A nanobody against a stingray proteinase inhibitor-like protein

The target was leukocyte cysteine proteinase inhibitor 1-like from the stingray Hemitrygon akajei, and the sequence used may represent one domain of it.

Target sequence: MEANRTPIWSDPKEADASVQMIADKVRDVVEKMIRATVAIYRANIYRKQDHPDMTGTMYLIKVDIGVPTNYLHMEVYVPHDSESSESILLSVVENYKSKDTLDSLV

Starting nanobody sequence: QVQLVESGGGLVQAGGSLRLSCAASGITINDNVFAWYRQDPGKQRALVARILDGLPTEYDDSVKGRFTISRDNAKNTVHLQMNSLKPEDTAVYYCNAVDYEARQTYWGQGTQVTVSS

Computed backbone of the complex, before any changes:
């Protein structure tokens, strides 16, 4: 068993309704970051990172905004024990293509 | 009114170091997400480093081991220590803040870093 080091992202999975909800909660800030209002905002692929020492779950989410050359990759933190189901947008980067690998933004 | 003011950019020879500073007013650095982005001409801003209290700091793979993001709570300032600089590190660097409670984001005006060979 390898030593306990930096947690590893899960393999990419197709987003489901729960991932879409996570993305939706940060949509208004995402639109402010990219300086655009989008008509399409659909979570496509995601990866997650959950480690025993973390107080929540980290998500990497690829978001389809209806532009073939402008998918978003975003990193969102969801605390485990928050009073509400809050989502914290950590970073977002534009101008990915659909088939671009969903890697850590940093 | 929230303001982010970057400083510390300039011209440096390859192998050198720079320390960028982002002085924040109207927003506290402990409670919010702060990041450094870089922008090359004609491209989107790319994430370099990110910090939020309680989470591990994160770095783009190209700068790991060379750059360090940190906070100075007394001065309400976020820093980027840039060591072992390479010509490909040449870009405009921007400080970014995400205030997740206010649902706002803020950008500095940018500071130029130029690394000559």
């Amino acid at each position: 068993m390898e030593a306990n080091r930096t947690p590893i992202w899960s393999d990419p999975k197709e987003a489901d309704a729960s991932v879409q909800m996570i993305a939706d909660k940060v949509r208004d800030v995402v639109e402010k970051m990219i300086r655009a209002t989008v008509a399409i905002y659909r979570a496509n692929i995601y990866r997650k990172q959950d480690h025993p020492d973390m107080t929540g779950t980290m998500y990497l989410i690829k978001v389809d905004i209806g532009v073939p050359t402008n998918y978003l990759h975003m990193e969102v933190y969801v605390p485990h024990d928050s009073e509400s189901s809050e989502s914290i947008l950590l970073s977002v980067v534009e101008n990915y293509k659909s088939k671009d690998t969903l890697d850590s933004l940093v | 009114q929230v303001q982010l003011v970057e400083s510390g950019g300039g011209l440096v020879q390859a192998g050198g170091s720079l320390r960028l500073s982002c002085a924040a007013s109207g927003i506290t650095i402990n409670d919010n997400v702060f990041a450094w982005y870089r922008q090359d001409p004609g491209k989107q801003r790319a994430l370099v480093a990110r910090i939020l209290d309680g989470l591990p700091t994160e770095y783009d793979d190209s700068v790991k081991g060379r750059f360090t993001i940190s906070r100075d709570n007394a001065k309400n300032t976020v820093h980027l220590q840039m060591n072992s600089l390479k010509p490909e590190d040449t870009a405009v660097y921007y400080c970014n803040a995400v205030d997740y409670e206010a649902r706002q984001t803020y950008w500095g005006q940018g500071t130029q870093v130029t690394v000559s060979s």

The site spanned a helix, the neighboring strands and nearby loops. On the target, the helix presented K25, D28, V29, K32 and M33, while the strands presented E75, Y77 and the stretch from I88 to V93. Loop residues included E94, N95, L105 and V106. Numbering runs sequentially along each chain and follows no antibody scheme.

All structures and binding effects here were computed, not measured, and may be mistaken. Each step edited the reference, meaning the best design so far, and was compared with it.

Step 1. The edit N96M changed a binder CDR3 asparagine that lay against target M33. Predicted binding was far weaker. The variant could not be placed reliably on the target, so its contacts were unknown. Methionine can pair well with another methionine, but the longer side chain may have lacked room here.

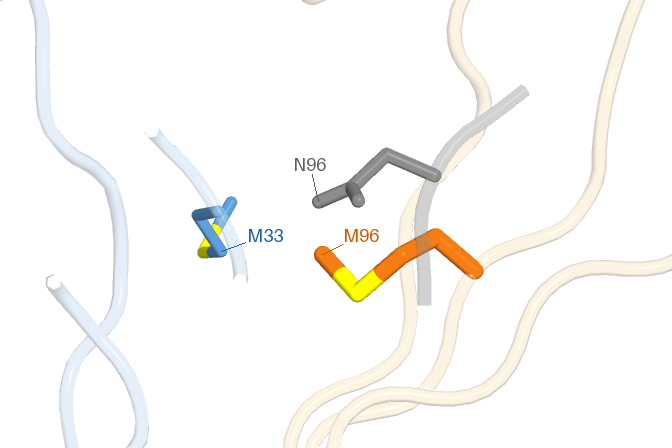
N96M beside target M33, with the old side chain in gray, the new one in orange and target residues in blue. In every panel, a dashed line is a polar contact in that particular model; only those that persist from model to model count as bonds in the text.

Step 2. R50I and Y100V were made together. In the binder's CDR2, R50 had formed a salt bridge with target E75 and touched L90, while Y100 in CDR3 had rested on target I88. The pair was computed to be highly unfavorable, and no dependable complex emerged. Losing the salt bridge was a plausible cause, though the two edits could not be separated.

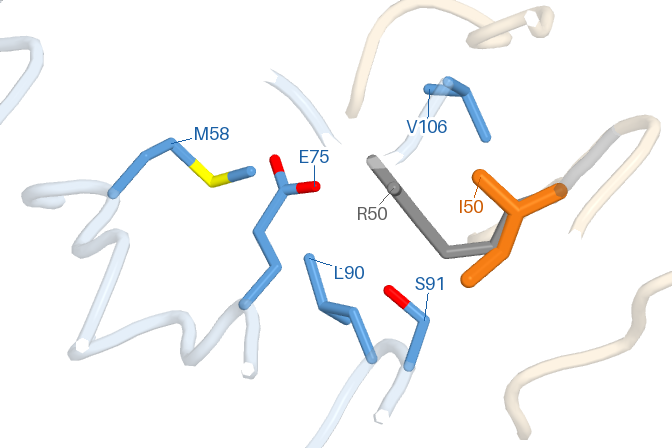
R50I near target E75 and L90, with the variant laid onto the earlier design's pose.

Step 3. Y59W was combined with R103K. Binder Y59, in CDR2, had only grazed target V106. Binder R103, in CDR3, had lain along target D28 in a salt bridge, hydrogen-bonded to the K25 backbone, and used its own backbone to bond to K32. The variant was predicted to bind much worse, and its position was uncertain. Lysine keeps the charge but lacks arginine's broad hydrogen-bonding group; still, either edit could have been responsible.

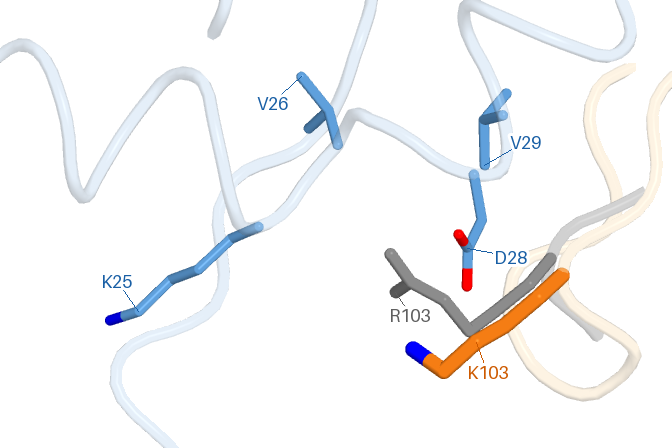
R103K beside target K25, V26, D28 and V29.

Step 4. Y59G and R103Y replaced the same binder residues, one at the edge of target V106 and the other engaging K25, D28 and K32. This design was predicted to bind more weakly. The pose shifted: G59 made no lasting contact, and Y103 settled against target V29, K32 and M33. Binder V98 and Y100 reached target M33 and binder D61 reached T6, while binder Q44 and L47 gave up contacts. The new packing may not have repaid the lost salt bridge, although the glycine could also have contributed.

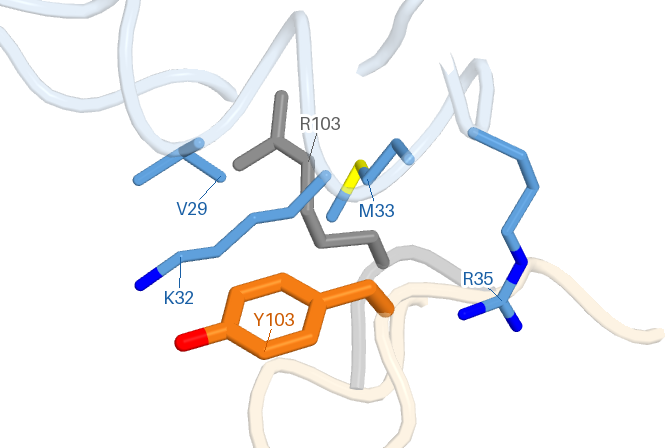
R103Y near target V29, K32, M33 and R35, with the old binder laid onto the new pose.

Step 5. E58W and R103E altered the binder's CDR2 glutamate, which touched target V106, and the arginine paired with target D28. Predicted binding was much weaker, with no trustworthy pose. A glutamate at 103 would probably repel D28, but the bulky tryptophan's share in the result was unknown.

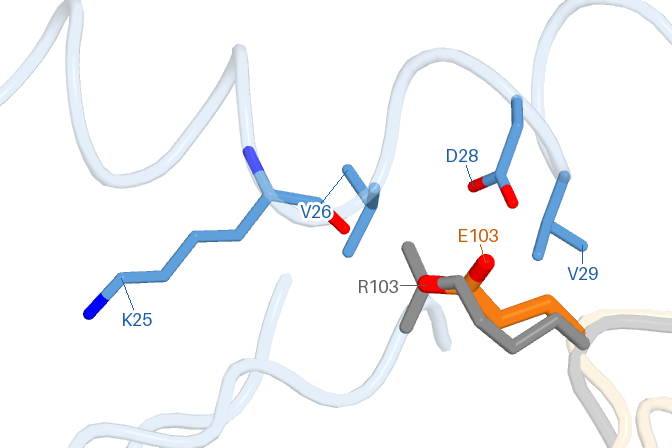
R103E near target K25 and D28, with the variant laid onto the earlier design's pose.

Step 6. L52I and L55I changed two CDR2 leucines. Binder L52 had brushed target I88 and L90, and L55 had nestled against Y77 and L90. Together the edits were computed to be strongly unfavorable, leaving the binding geometry unresolved. Isoleucine is similarly hydrophobic but branches closer to the backbone, so shape may have mattered at one or both positions.

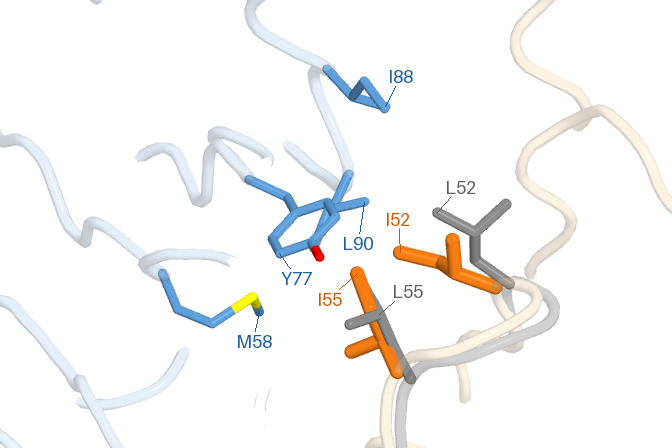
L55I and L52I near target Y77, I88 and L90, with the variant laid onto the earlier design's pose.

Step 7. V33I lengthened a binder CDR1 side chain that sat against target L90. The variant was predicted to bind far worse, and no convincing arrangement was found. Only one carbon had been added, which suggested little spare room around L90.

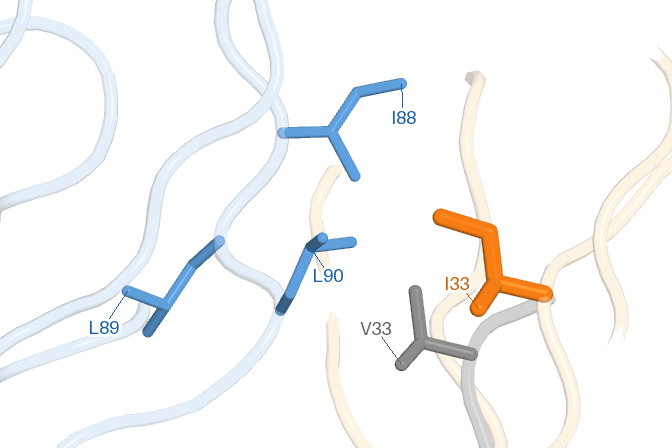
V33I beside target I88, L89 and L90.

Step 8. Q104K replaced a binder CDR3 glutamine that made only glancing contact with target V29 and K32. Predicted binding was far weaker, and the model could not settle on a complex. Repulsion between the new lysine and target K32 was a reasonable, unconfirmed explanation.

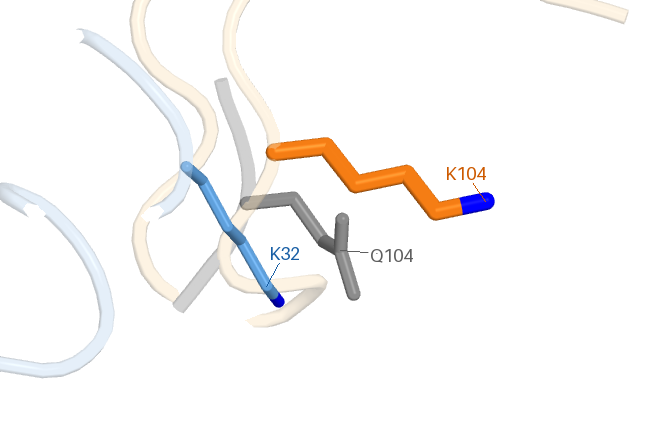
Q104K beside target K32.

Step 9. Y59W was made alone, enlarging the binder tyrosine that skimmed target V106. It was computed to be very unfavorable and yielded no reliable pose. So light a contact did not explain the result. Because this edit was damaging by itself, step 3 could not be read as evidence against R103K.

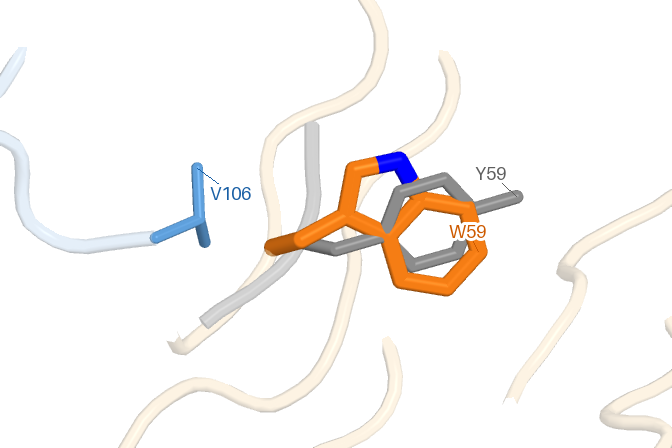
Y59W near target V106, with the variant laid onto the earlier design's pose.

Step 10. R50Y replaced the binder arginine that paired with target E75 and leaned on L90. The design was predicted to bind much more weakly, with its placement in doubt. Like isoleucine in step 2, tyrosine offered no positive charge, so the E75 salt bridge probably mattered, though the ring's shape may also have fitted poorly.

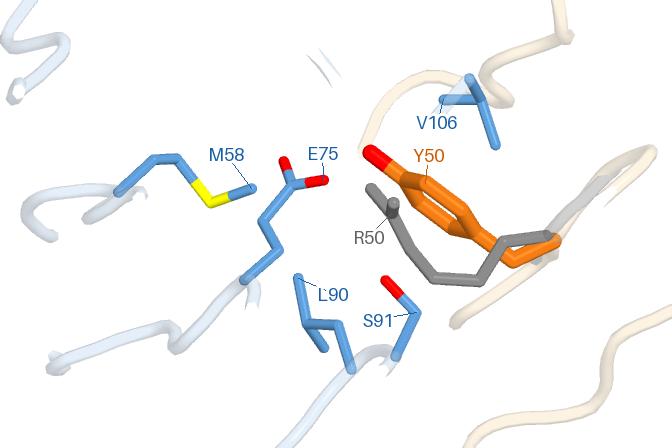
R50Y near target E75 and L90, with the variant laid onto the earlier design's pose.

Step 11. G54P was paired with Y100N. Binder G54, in CDR2, had no persistent target contact, and Y100 lay on target I88. The variant was predicted to bind better and became the reference. N100 kept the I88 contact and added a hydrogen bond to the target's L89 backbone, P54 just brushed target M54, and binder V98 gained contact with M33. Asparagine's amide suits an exposed strand backbone, and proline may have stiffened CDR2, but this step could not divide the credit.

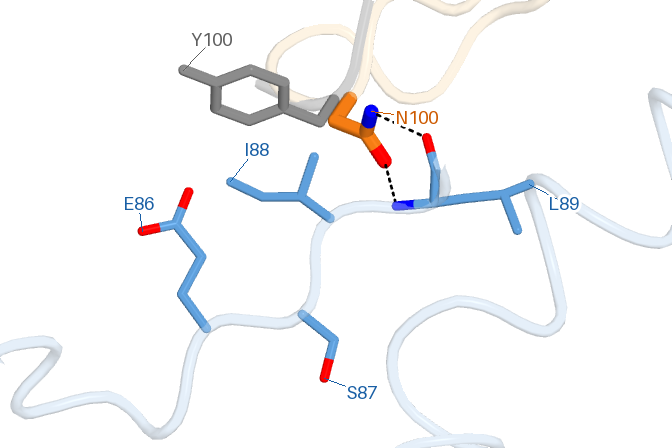
Y100N beside target E86, S87, I88 and L89.

Step 12. E58R reversed the charge of a binder residue that touched target V106 and sat close to the likewise negative E75. Predicted binding was stronger, and the edit was carried forward. R58 formed a salt bridge with E75 and lay against target W9. Relief of charge repulsion probably helped; whether the new contacts added anything was not yet clear.

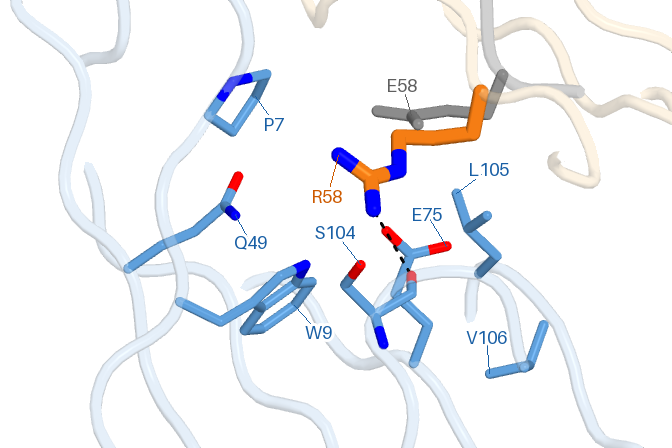
E58R among target W9, Q49, E75 and V106.

Step 13. R103L changed the binder arginine that, in this reference, paired with target D28, touched V29 and had hydrogen bonds to K25 and K32. The edit was computed to be unfavorable. Of these, L103 retained only the bond from its own backbone to K32, while binder R58 picked up contact with target V106. With the position now isolated, the likely lesson was that the helix favored a long, positive hydrogen-bond donor.

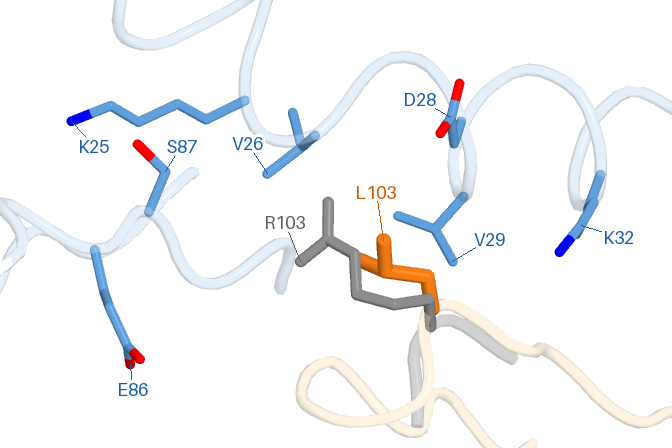
R103L beside target K25, D28, V29 and K32.

Step 14. T105A trimmed a binder CDR3 threonine that touched target M33. The design was predicted to bind more tightly and became the reference. A105 contacted both K32 and M33, perhaps because a smaller side chain let the helix sit closer. Binder V98 reached target L89, and binder Q44 traded packing against E94 for a hydrogen bond to its backbone. Binder L47 lost contact with S91, and R58 rested on V106 but lost its E75 salt bridge, hinting that this bridge was dispensable.

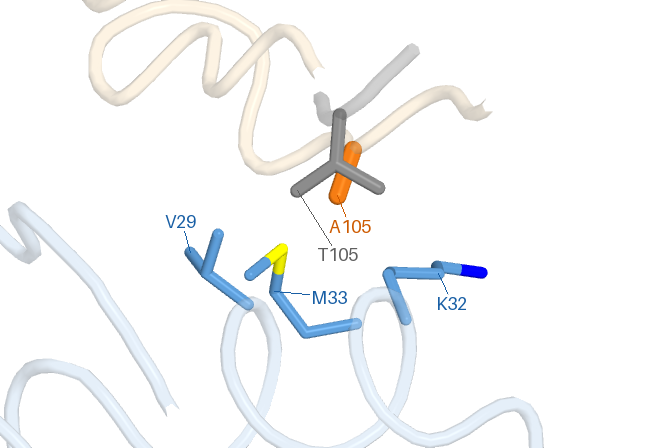
T105A beside target V29, K32 and M33.

Step 15. N100Y restored the original tyrosine in place of the binder asparagine that touched target I88 and bonded to the L89 backbone. Predicted binding was weaker. Y100 kept the I88 contact but not the hydrogen bond, and contacts shifted at binder Y37, Q44 and L47. The reversal supported a benefit from N100 itself, probably through that backbone bond, while leaving the value of P54 unknown.

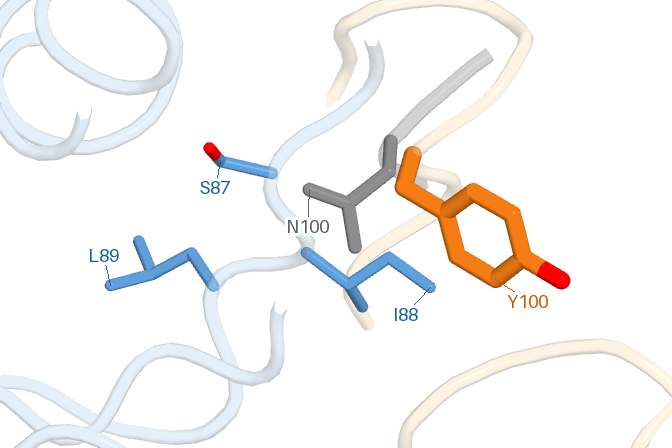
N100Y beside target S87, I88 and L89.

Step 16. Q104E put a negative charge on the binder residue lying against target K32. Predicted binding was essentially unchanged, and the reference kept Q104. E104 formed a salt bridge with K32, while binder V98 lost contact with target L89. A surface salt bridge may barely repay the cost of displacing water from its charges.

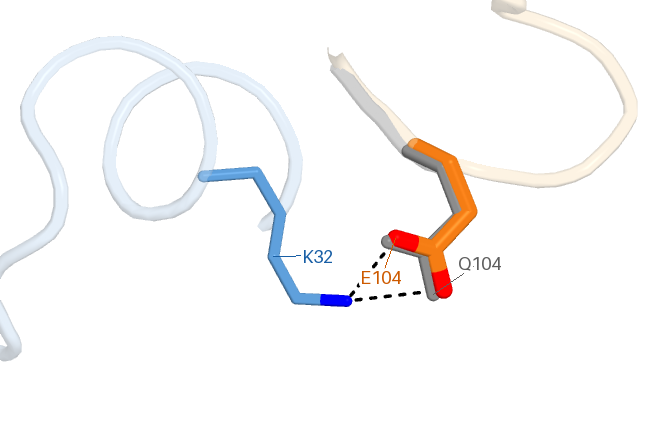
Q104E beside target K32.

Step 17. V98M lengthened the binder CDR3 valine that touched target M33 and L89. The variant was predicted to bind worse. M98 also reached target V29 and L90, but binder R103 lost its bond to the K25 backbone, R58 left V106, and binder R45 came near the similarly positive target R35. The extra bulk may have nudged the partners out of alignment, outweighing the added packing.

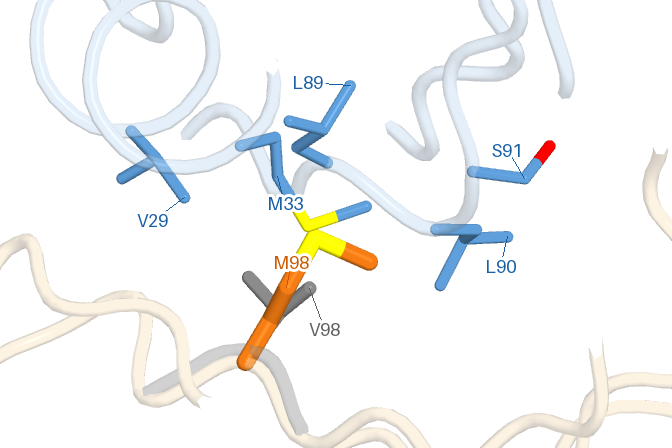
V98M among target V29, M33, L89 and L90.

Step 18. R58S shortened the binder arginine resting on target V106. The edit was computed to be about neutral, so R58 stayed. S58 still touched V106. Since an uncharged serine did as well, the gain in step 12 probably came mainly from removing the glutamate beside target E75.

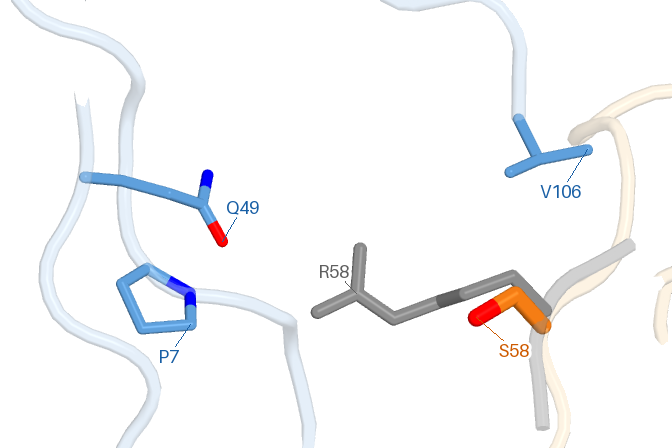
R58S near target P7, Q49 and V106.

The best design was the reference from step 14, carrying G54P, E58R, Y100N and T105A. It was predicted to bind far better than the starting nanobody, and its interface was modelled with confidence.

Final nanobody sequence: QVQLVESGGGLVQAGGSLRLSCAASGITINDNVFAWYRQDPGKQRALVARILDPLPTRYDDSVKGRFTISRDNAKNTVHLQMNSLKPEDTAVYYCNAVDNEARQAYWGQGTQVTVSS

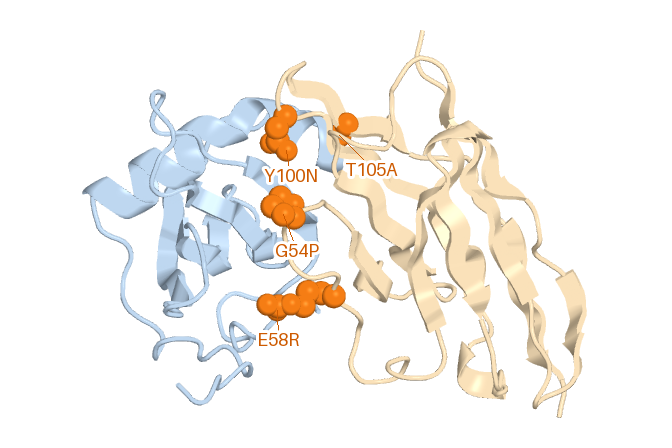
The whole final complex, with the target in pale blue, the binder in pale orange and side chains that differ from the start as orange spheres.

Along the target's helix, the predictions favored arginine at binder 103 to engage D28 and the K25 backbone. They favored compact residues around target M33: asparagine at binder 96, valine at 98 and alanine at 105. Methionine at 96 or 98 was best avoided. Opposite target K32, binder 104 accepted glutamine or glutamate, but not lysine.

On the strands, the predictions favored arginine at binder 50 for target E75, asparagine at 100 for the L89 backbone, and valine over isoleucine at 33 beside L90. Binder L52 and L55, near target L90 and Y77, were safest unchanged, although they were only tested together. Binder 58 could be arginine or serine, with a negative charge best avoided so close to E75, and tryptophan was disfavored at 59. Binder framework residues completed the modelled interface, though none was edited: Y37 and Q44 bonded to the target backbone at V92 and E94, L47 lay against L105 and V106, and W107 met M33 and R35.